# Which binder changes suit Pyocin activator protein PrtN?

The target is Pyocin activator protein PrtN from Xanthomonadaceae; the sequence shown may be only one domain of it.

Target sequence: MTDPKTIETDSRTLFLLLAEFGTGYIPVDKCAHHFGMETEEAKRAAKRQALPVPTFRLGSQKSPWLISAEILAFYIDTKRKAAEDEWAKLRCSLRGGGVTIVEHHAKK

Starting binder, 81 residues: SAAARGGGSGLSLRDLERTMLAIARMVRDGEIDAEYARRLMREAYAYFANSDDPRDRRIGRRIMRKFERRLRRIEAAMAAQ

The two are predicted to dock like this:
């Protein structure tokens, strides 16, 4: 039995991106800051496929370089999960050093 | 997780409305089909349909009605082509 809310927990980042950018295909120059780059730097990286997500153009000629909101959401979720894991390790180390929380983890 | 605790760490009603407009635009522009758009919108709406706040539920329903009207207009325009 699939609860609609359960199946959609991974979609939250996508909805936030859609709310922010208003499109499912986000111009690289509008989201360069997500990669820590200036706009022109990000555009050059997009042309070389050097961003951590695929870039592409719709239409011909002078079309902007685009990123799929779905792919970007997946990338963000992946980075967030890795950061959560690292944060938990640091807080576990700090707790092991002096403060015990409700569920104590033995230090290895 | 923040979502598991519910409450104010999630999508806002403004986010839902902006998401609705983006999804409708994506259908109009041919980026996604209407069936997929309805699925996405139901997923976003679920955060508000199950809220403890009656304003979230009421306003969320209003946004869903706006979405369906908008989508039907887009579908009619596409079928005429």
């Amino acid at each position: 039995m699939t609860d609609p809310k359960t199946i959609e927990t991974d979609s939250r980042t996508l909805f936030l991106l859609l709310a922010e950018f208003g499109t499912g295909y986000i111009p690289v120059d509008k989201c360069a800051h997500h990669f820590g780059m200036e706009t022109e730097e990000a555009k050059r990286a997009a042309k070389r496929q050097a961003l951590p997500v695929p870039t592409f153009r719709l239409g011909s000629q002078k079309s902007p370089w685009l990123i799929s909101a779905e792919i970007l959401a997946f990338y963000i979720d992946t980075k967030r999960k890795a950061a959560e894991d690292e944060w938990a390790k640091l807080r576990c180390s700090l707790r092991g050093g002096g403060v015990t929380i409700v569920e104590h983890h033995a230090k290895k | 997780s923040a979502a598991a605790r519910g409450g104010g760490s999630g999508l806002s009603l403004r986010d839902l409305e902006r998401t609705m407009l983006a999804i409708a635009r994506m259908v109009r522009d041919g980026e996604i089909d209407a069936e997929y758009a309805r699925r996405l919108m139901r997923e976003a709406y679920a955060y508000f349909a199950n809220s403890d706040d009656p304003r979230d539920r009421r306003i969320g329903r209003r946004i869903m009605r706006k979405f369906e009207r908008r989508l039907r207009r887009i579908e009619a325009a596409m079928a005429a082509q």

Every structure and every binding outcome below was computed, by scoring interfaces that a structure prediction model had built; nothing was measured.

## T19V

Carrying T19V, the complex with the target appeared more stable than the starting design, by prediction, so this variant became the current lead. Residue 19 sits in the binder's first helix, against a helix of the target. The original Thr19 used its side chain to hydrogen-bond the backbone of the target's Phe15, and it also rested against that residue. Val19 gave up the hydrogen bond, kept the contact with Phe15 and added one with the target's Ala19. The likely reason is that a fully nonpolar side chain suits these nonpolar neighbors better than a partly polar one of similar size.

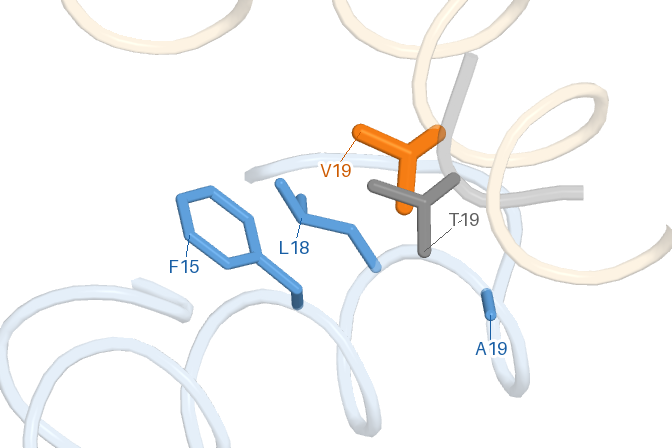
Close-up of T19V, with the old side chain in gray, the new one in orange and the target's Phe15, Leu18 and Ala19 in blue. Each close-up shows one of several predicted models, with close polar atoms joined by dashes; the text goes by what most predictions agree on, which may be fewer bonds.

## A44G

The A44G variant was predicted to bind the target worse, and the current lead was kept. Ala44 lies in the binder's second helix, where its small side chain touched the target's Phe15. With Gly44, the modelled position was too uncertain for any contact to be read from it. Glycine has no side chain to offer, so a plausible reason is the loss of nonpolar contact with Phe15.

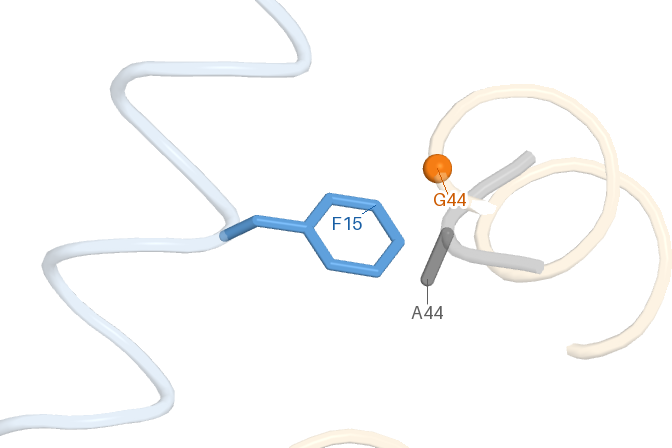
Close-up of A44G, with the target's Phe15.

## V19F

After V19F, the binder was expected to bind much more loosely, so Val19 stayed in the current lead. This edit returned to the first-helix position that had just changed from threonine. Val19 was touching the target's Phe15 and Ala19; the model could not place Phe19 with any confidence. Phenylalanine is nonpolar too, so polarity can't be the problem. Its much larger size may be, if there is little spare room here.

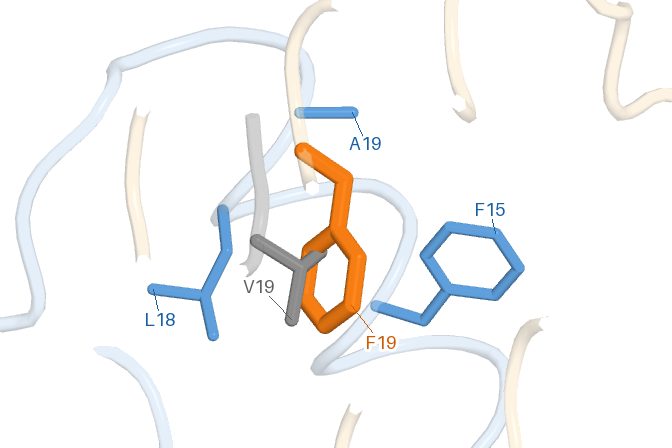
Close-up of V19F, with the target's Phe15, Leu18 and Ala19.

## L11V

Here L11V was examined. Binding to the target was predicted to be diminished by it, and the current lead didn't change. Leu11 is in the loop before the binder's first helix, and its side chain lay against two target residues, Phe15 and Leu16. Val11 had no reliably modelled position. Valine is just as nonpolar but shorter, so it probably reaches this pair less well.

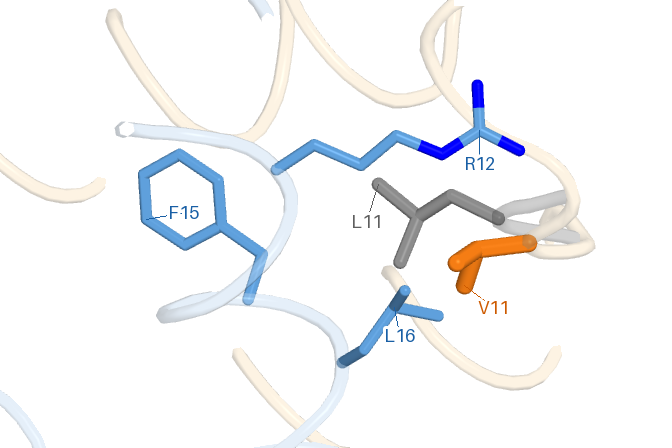
Close-up of L11V, the variant laid onto the earlier design's pose, with the target's Arg12, Phe15 and Leu16.

## E31Q

Carrying E31Q, the complex with the target appeared far more stable than the current lead, by prediction, and the variant took over as the lead. Residue 31 is in the loop after the binder's first helix. Glu31 rested against Tyr25, on a strand of the target, and Gln31 did the same. Elsewhere, the backbone of the binder's Ser9 now hydrogen-bonded the target's Arg12, and the binder's Tyr36 came to lie against the target's Glu70. Those gains are modest beside so large a predicted effect. Since glutamine is nearly the same size as glutamate but neutral, losing the negative charge is the likeliest cause.

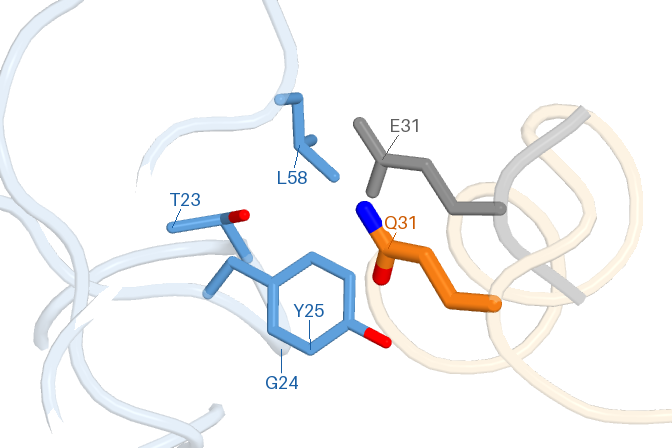
Close-up of E31Q, with the target's Thr23, Gly24, Tyr25 and Leu58.

## A22S + Q31P

The A22S + Q31P variant was predicted to bind the target far worse, and the current lead was kept. Ala22, in the binder's first helix, sat against the target's Leu18 and Gly22. Gln31, in the loop that follows, sat against the target's Tyr25. Neither Ser22 nor Pro31 had a dependable modelled position. One edit put a polar group beside a leucine, and the other removed a polar side chain near Tyr25. Either could have done the harm, and this variant can't separate them.

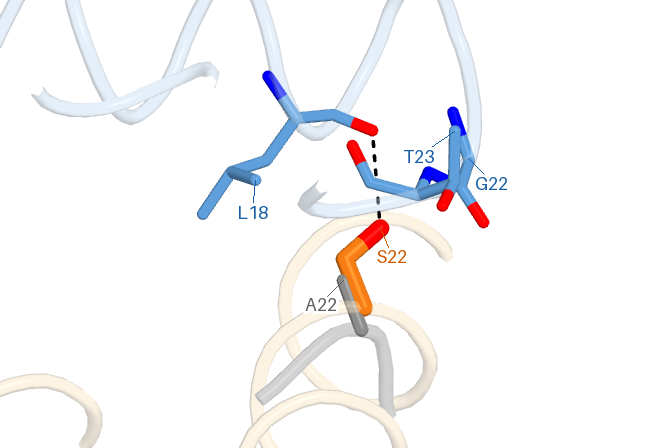
Close-up of A22S, with the target's Leu18, Gly22 and Thr23.

## I32L

After I32L, the binder was expected to bind more loosely, so the current lead stood. Ile32 sits next to Gln31 in the same loop and only grazed the target's Glu70; Leu32 had no lasting contact at all. Other changes pointed both ways. The binder's Val19 gained contact with the target's Leu18, and its Leu40 gained contact with Phe15, while its Tyr36 no longer lay against Glu70. Leucine and isoleucine are equally nonpolar and the same size, so the contacts don't clearly explain the predicted loss.

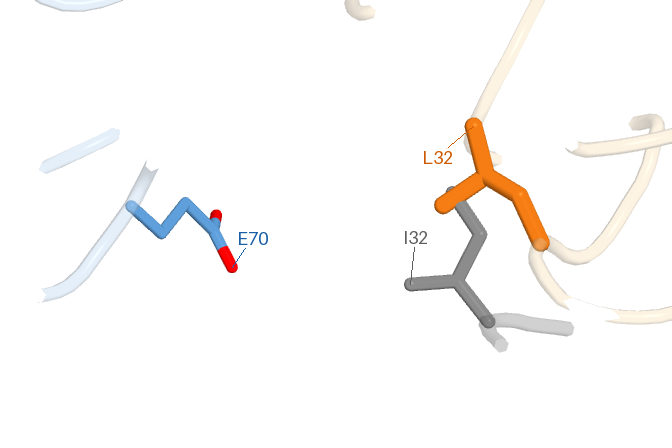
Close-up of I32L, with the target's Glu70.

## Y36K + A44L

Here Y36K + A44L was examined. Binding to the target was predicted to be enhanced by the pair, which became the current lead. Both positions are in the binder's second helix. Tyr36 had hydrogen-bonded the target's Glu70 and rested against it; Lys36 formed a salt bridge with that same residue. Ala44 had touched the target's Phe15, and the larger Leu44 still did. The binder's Arg18 also regained a side-chain hydrogen bond to the backbone of the target's Ala19, and the binder's Val19 and Leu40 made contact with the target's Leu18 and Phe15, respectively. Opposite charge at 36 and more nonpolar surface at 44 both make chemical sense, but the two arrived together, so neither can claim the gain.

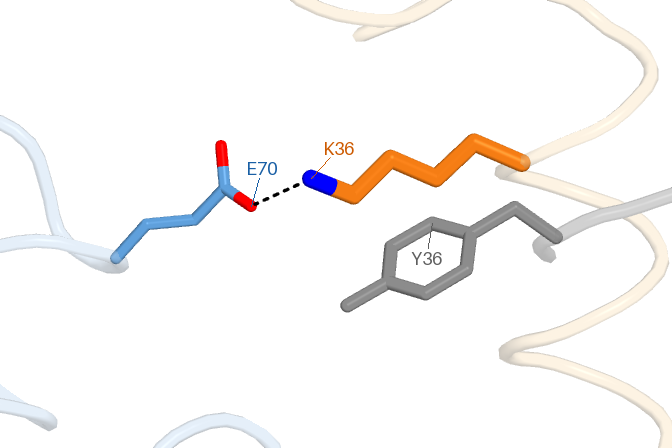
Close-up of Y36K, with the target's Glu70.

## S9G

Carrying S9G, the complex with the target appeared about as stable as the current lead, by prediction, and the edit was not carried forward. Ser9 is in the loop before the binder's first helix, at the edge of the target's Arg12. Gly9 hydrogen-bonded Arg12 through its backbone. That bond needs no side chain, which may be why losing the serine's cost nothing, though the bond brought no visible benefit either.

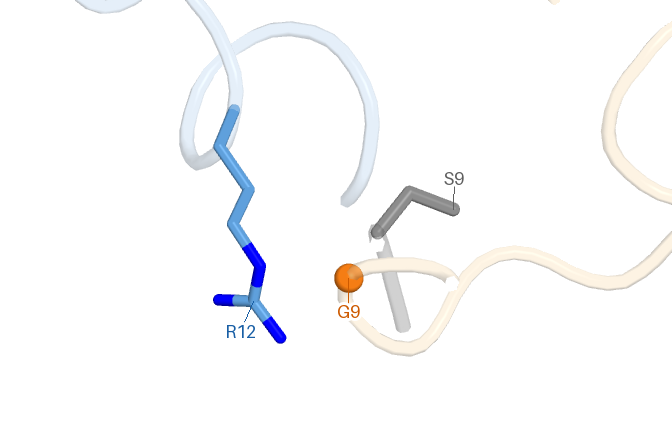
Close-up of S9G, the old binder laid onto the new pose, with the target's Arg12.

## S9G + D53N

The S9G + D53N variant was predicted to bind the target about equally well, and the current lead stayed. Gly9 again made its backbone hydrogen bond to the target's Arg12. Residue 53 is in a loop with no lasting contact with the target, either as aspartate or as asparagine. Removing a negative charge that far from the interface would be expected to matter little.

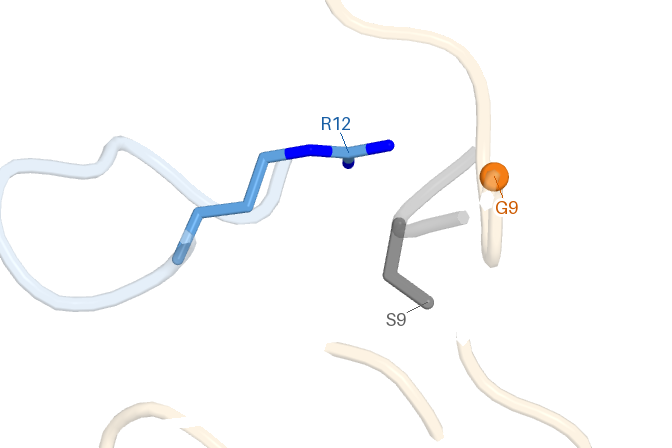
Close-up of S9G from the paired variant, the old binder laid onto the new pose, with the target's Arg12.

## A4D

After A4D, the binder was expected to bind as before, and the edit was not kept. Residue 4 is in the loop near the start of the binder. Neither Ala4 nor Asp4 had a steady contact with the target, so the added negative charge probably had nothing close enough to act on.

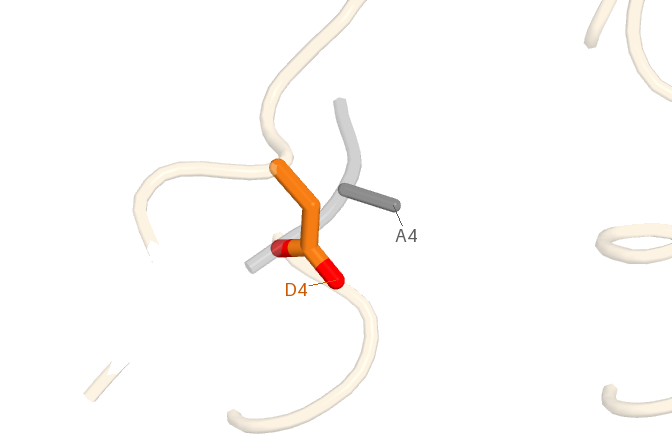
Close-up of A4D, the old binder laid onto the new pose, with no target residue close enough to be drawn.

## L44E

Here L44E was examined. Binding to the target was predicted to be greatly diminished by it, and Leu44 stayed in the current lead. On the binder's second helix, Leu44 lay against the target's Phe15. Glu44 still touched that ring, but the binder's Tyr47, one turn further along, lost its own contact with it. A charged side chain is a poor partner for a nonpolar aromatic ring, which probably accounts for the drop.

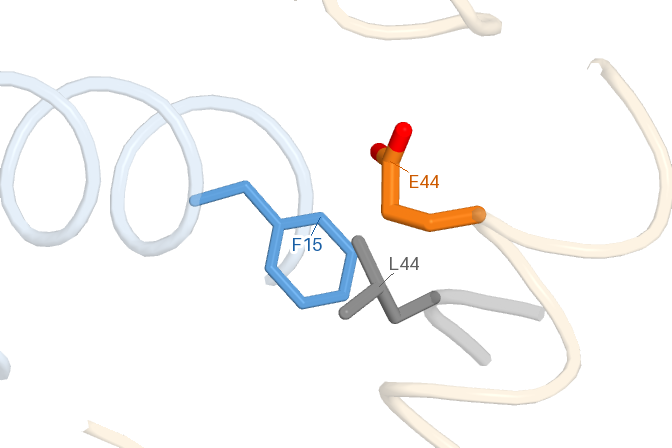
Close-up of L44E, with the target's Phe15.

## G60A

Carrying G60A, the complex with the target appeared about as stable as the current lead, by prediction, so the lead was unchanged. Residue 60 is in the binder's third helix, and neither glycine nor alanine touched the target there. The binder's Glu43 did pick up a side-chain hydrogen bond to the backbone of the target's Ser11, along with closer contact with that residue. Those additions didn't shift the prediction.

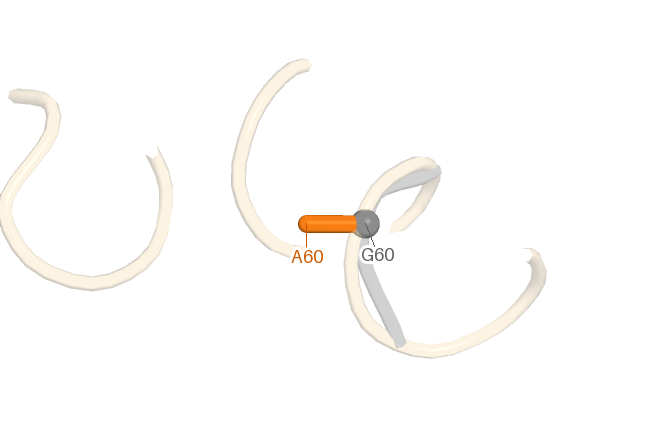
Close-up of G60A, with no target residue close enough to be drawn.

## D15L + L40A

The D15L + L40A variant was predicted to bind the target far worse, and the current lead was kept. Asp15, in the binder's first helix, had rested against the target's Ala19. Leu40, in the second helix, had rested against the target's Leu14 and Phe15. Neither replacement could be placed confidently. Cutting Leu40 down to alanine removes nonpolar surface facing two nonpolar residues, a plausible source of harm, but D15L came with it and may share the blame.

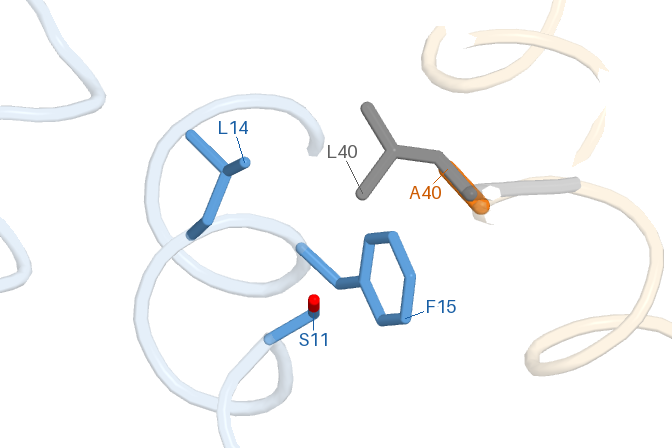
Close-up of L40A, the variant laid onto the earlier design's pose, with the target's Ser11, Leu14 and Phe15.

## E43N

After E43N, the binder was expected to bind more loosely, so Glu43 remained. In the binder's second helix, Glu43 hydrogen-bonded the target's Ser11 and lay against Phe15. Asn43 was modelled making both of the same contacts, so they don't explain the loss. Asparagine is shorter and uncharged, and either difference might matter.

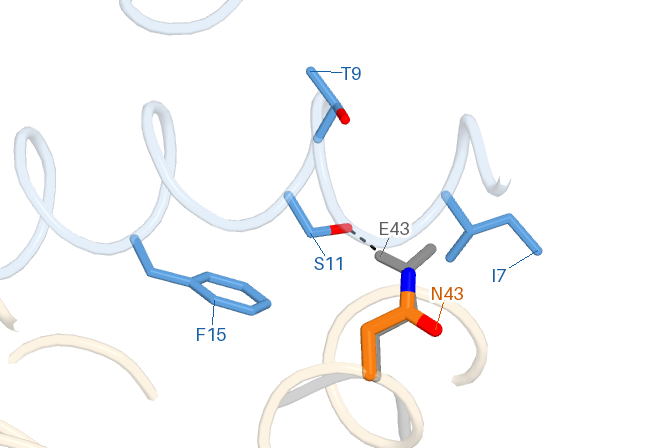
Close-up of E43N, with the target's Ile7, Thr9, Ser11 and Phe15.

## L11M + D33S

Here L11M + D33S was examined. Binding to the target was predicted to be essentially unaffected by the pair, and the current lead stayed. In the loop before the first helix, Leu11 had touched the target's Phe15 and Leu16; Met11 kept only Leu16. The binder's Tyr47 also lost its contact with Phe15. Residue 33, in the loop between the first two helices, had no steady contact before or after. Methionine is also long and nonpolar, which may be why the swap was tolerated.

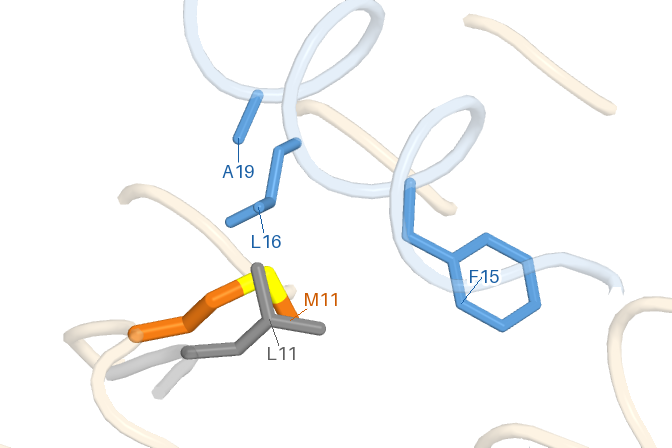
Close-up of L11M from the variant with D33S, with the target's Phe15, Leu16 and Ala19.

## L11M + M78L

Carrying L11M + M78L, the complex with the target appeared about as stable as the current lead, by prediction, and neither edit was adopted. This time Met11 lost both Phe15 and Leu16 and came only to the fringe of the target's Ala19. Residue 78, in the binder's third helix, was clear of the target as methionine and as leucine. The contacts lost at 11 would suggest some cost, and why none was predicted is unclear.

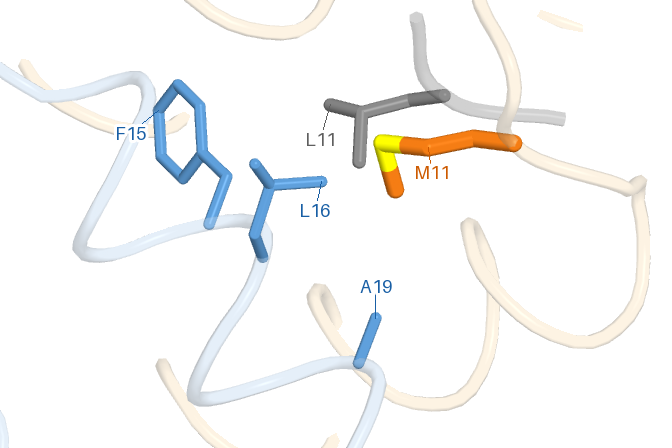
Close-up of L11M from the variant with M78L, with the target's Phe15, Leu16 and Ala19.

## Q31E

The Q31E variant was predicted to bind the target far worse, and Gln31 stayed in the current lead. This edit restored the starting residue in the loop after the first helix. Gln31's side chain had hydrogen-bonded the backbone of the target's Gly24, and it lay against Gly24 and Tyr25. Glu31 kept Tyr25 and gained a hydrogen bond to the target's Ser68, but lost Gly24 and came close to the target's Glu70. Two negative charges near each other repel, which probably outweighed the new bond.

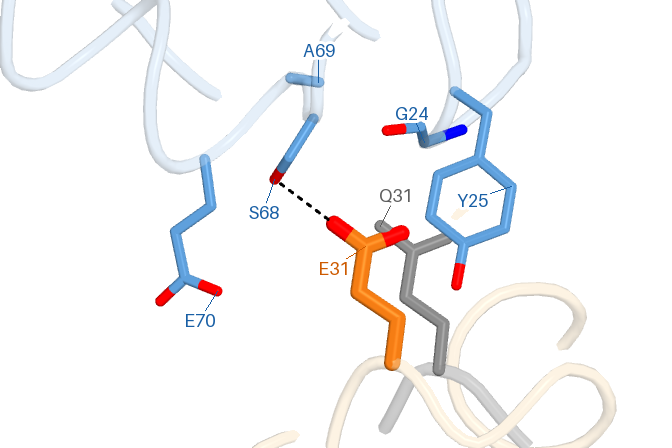
Close-up of Q31E, with the target's Gly24, Tyr25, Ser68, Ala69 and Glu70.

## A22M

After A22M, the binder was expected to bind much more loosely, and the current lead stood. Met22, in the first helix, still touched the target's Leu18 and Gly22, as Ala22 had. The cost showed up around it: the binder's Arg25 lost its side-chain hydrogen bond to the backbone of Gly22, and its Met26 lost contact with the target's Gly24 and Glu70. New contacts from the binder's Ile23 to Phe15 and from Gln31 to Ser68 didn't make up for that. The bulkier side chain probably pushed its neighbors out of place.

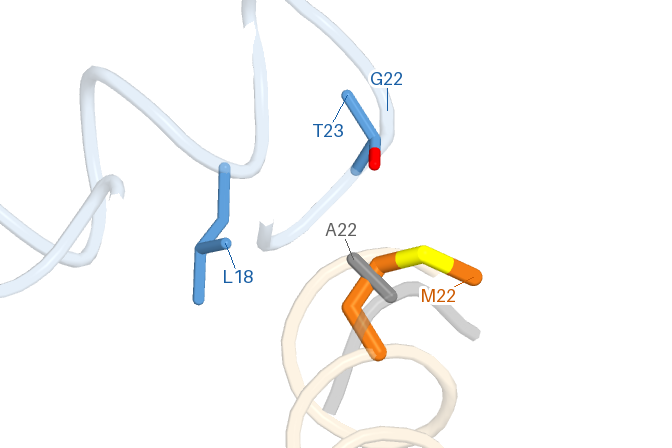
Close-up of A22M, with the target's Leu18, Gly22 and Thr23.

## The final design

The best design overall was the one that combined T19V, E31Q, Y36K and A44L. It was predicted to bind far better than the starting binder.

Final binder: SAAARGGGSGLSLRDLERVMLAIARMVRDGQIDAEKARRLMRELYAYFANSDDPRDRRIGRRIMRKFERRLRRIEAAMAAQ

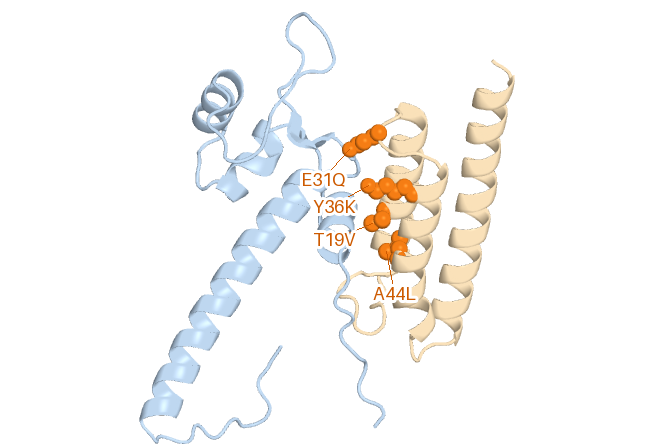
The whole final complex, with the target in pale blue, the binder in pale orange and the side chains that differ from the start as orange spheres.

## What this target wants from a binder

The predictions favor a nonpolar surface built around the target's Phe15, with polar groups placed at its edges. On the binder's first helix, position 19 favors a compact nonpolar side chain: valine did better than threonine, and phenylalanine did far worse. Position 22 faces the target's Leu18 and Gly22 and favors staying small, since methionine was strongly disfavored. Serine there also came with a large predicted loss, but alongside Q31P, so that case remains open.

On the second helix, position 44 favors nonpolar side chains against Phe15. Glycine and glutamate both lowered the prediction, and leucine belonged to an improved pair. Leucine at 40 looks worth keeping, though its only test also changed Asp15. Glutamate at 43 was favored over asparagine, for reasons the contacts don't show. In the loop before the first helix, position 11 favors a longer nonpolar side chain: leucine and methionine came out about even, while valine fell short.

Charge matters most near the target's Glu70. Position 31 favors neutral glutamine over glutamate, a preference seen when the edit was made and again when it was reversed. Lysine at 36 can pair with Glu70, but its benefit was never separated from that of A44L.

The things to avoid, then, are negative charge near Glu70, charge against Phe15, and extra bulk at positions 19 and 22. Edits at positions 4, 53, 60, 33 and 78, all without steady contact with the target, made little predicted difference, so effort is better spent on the residues that touch it.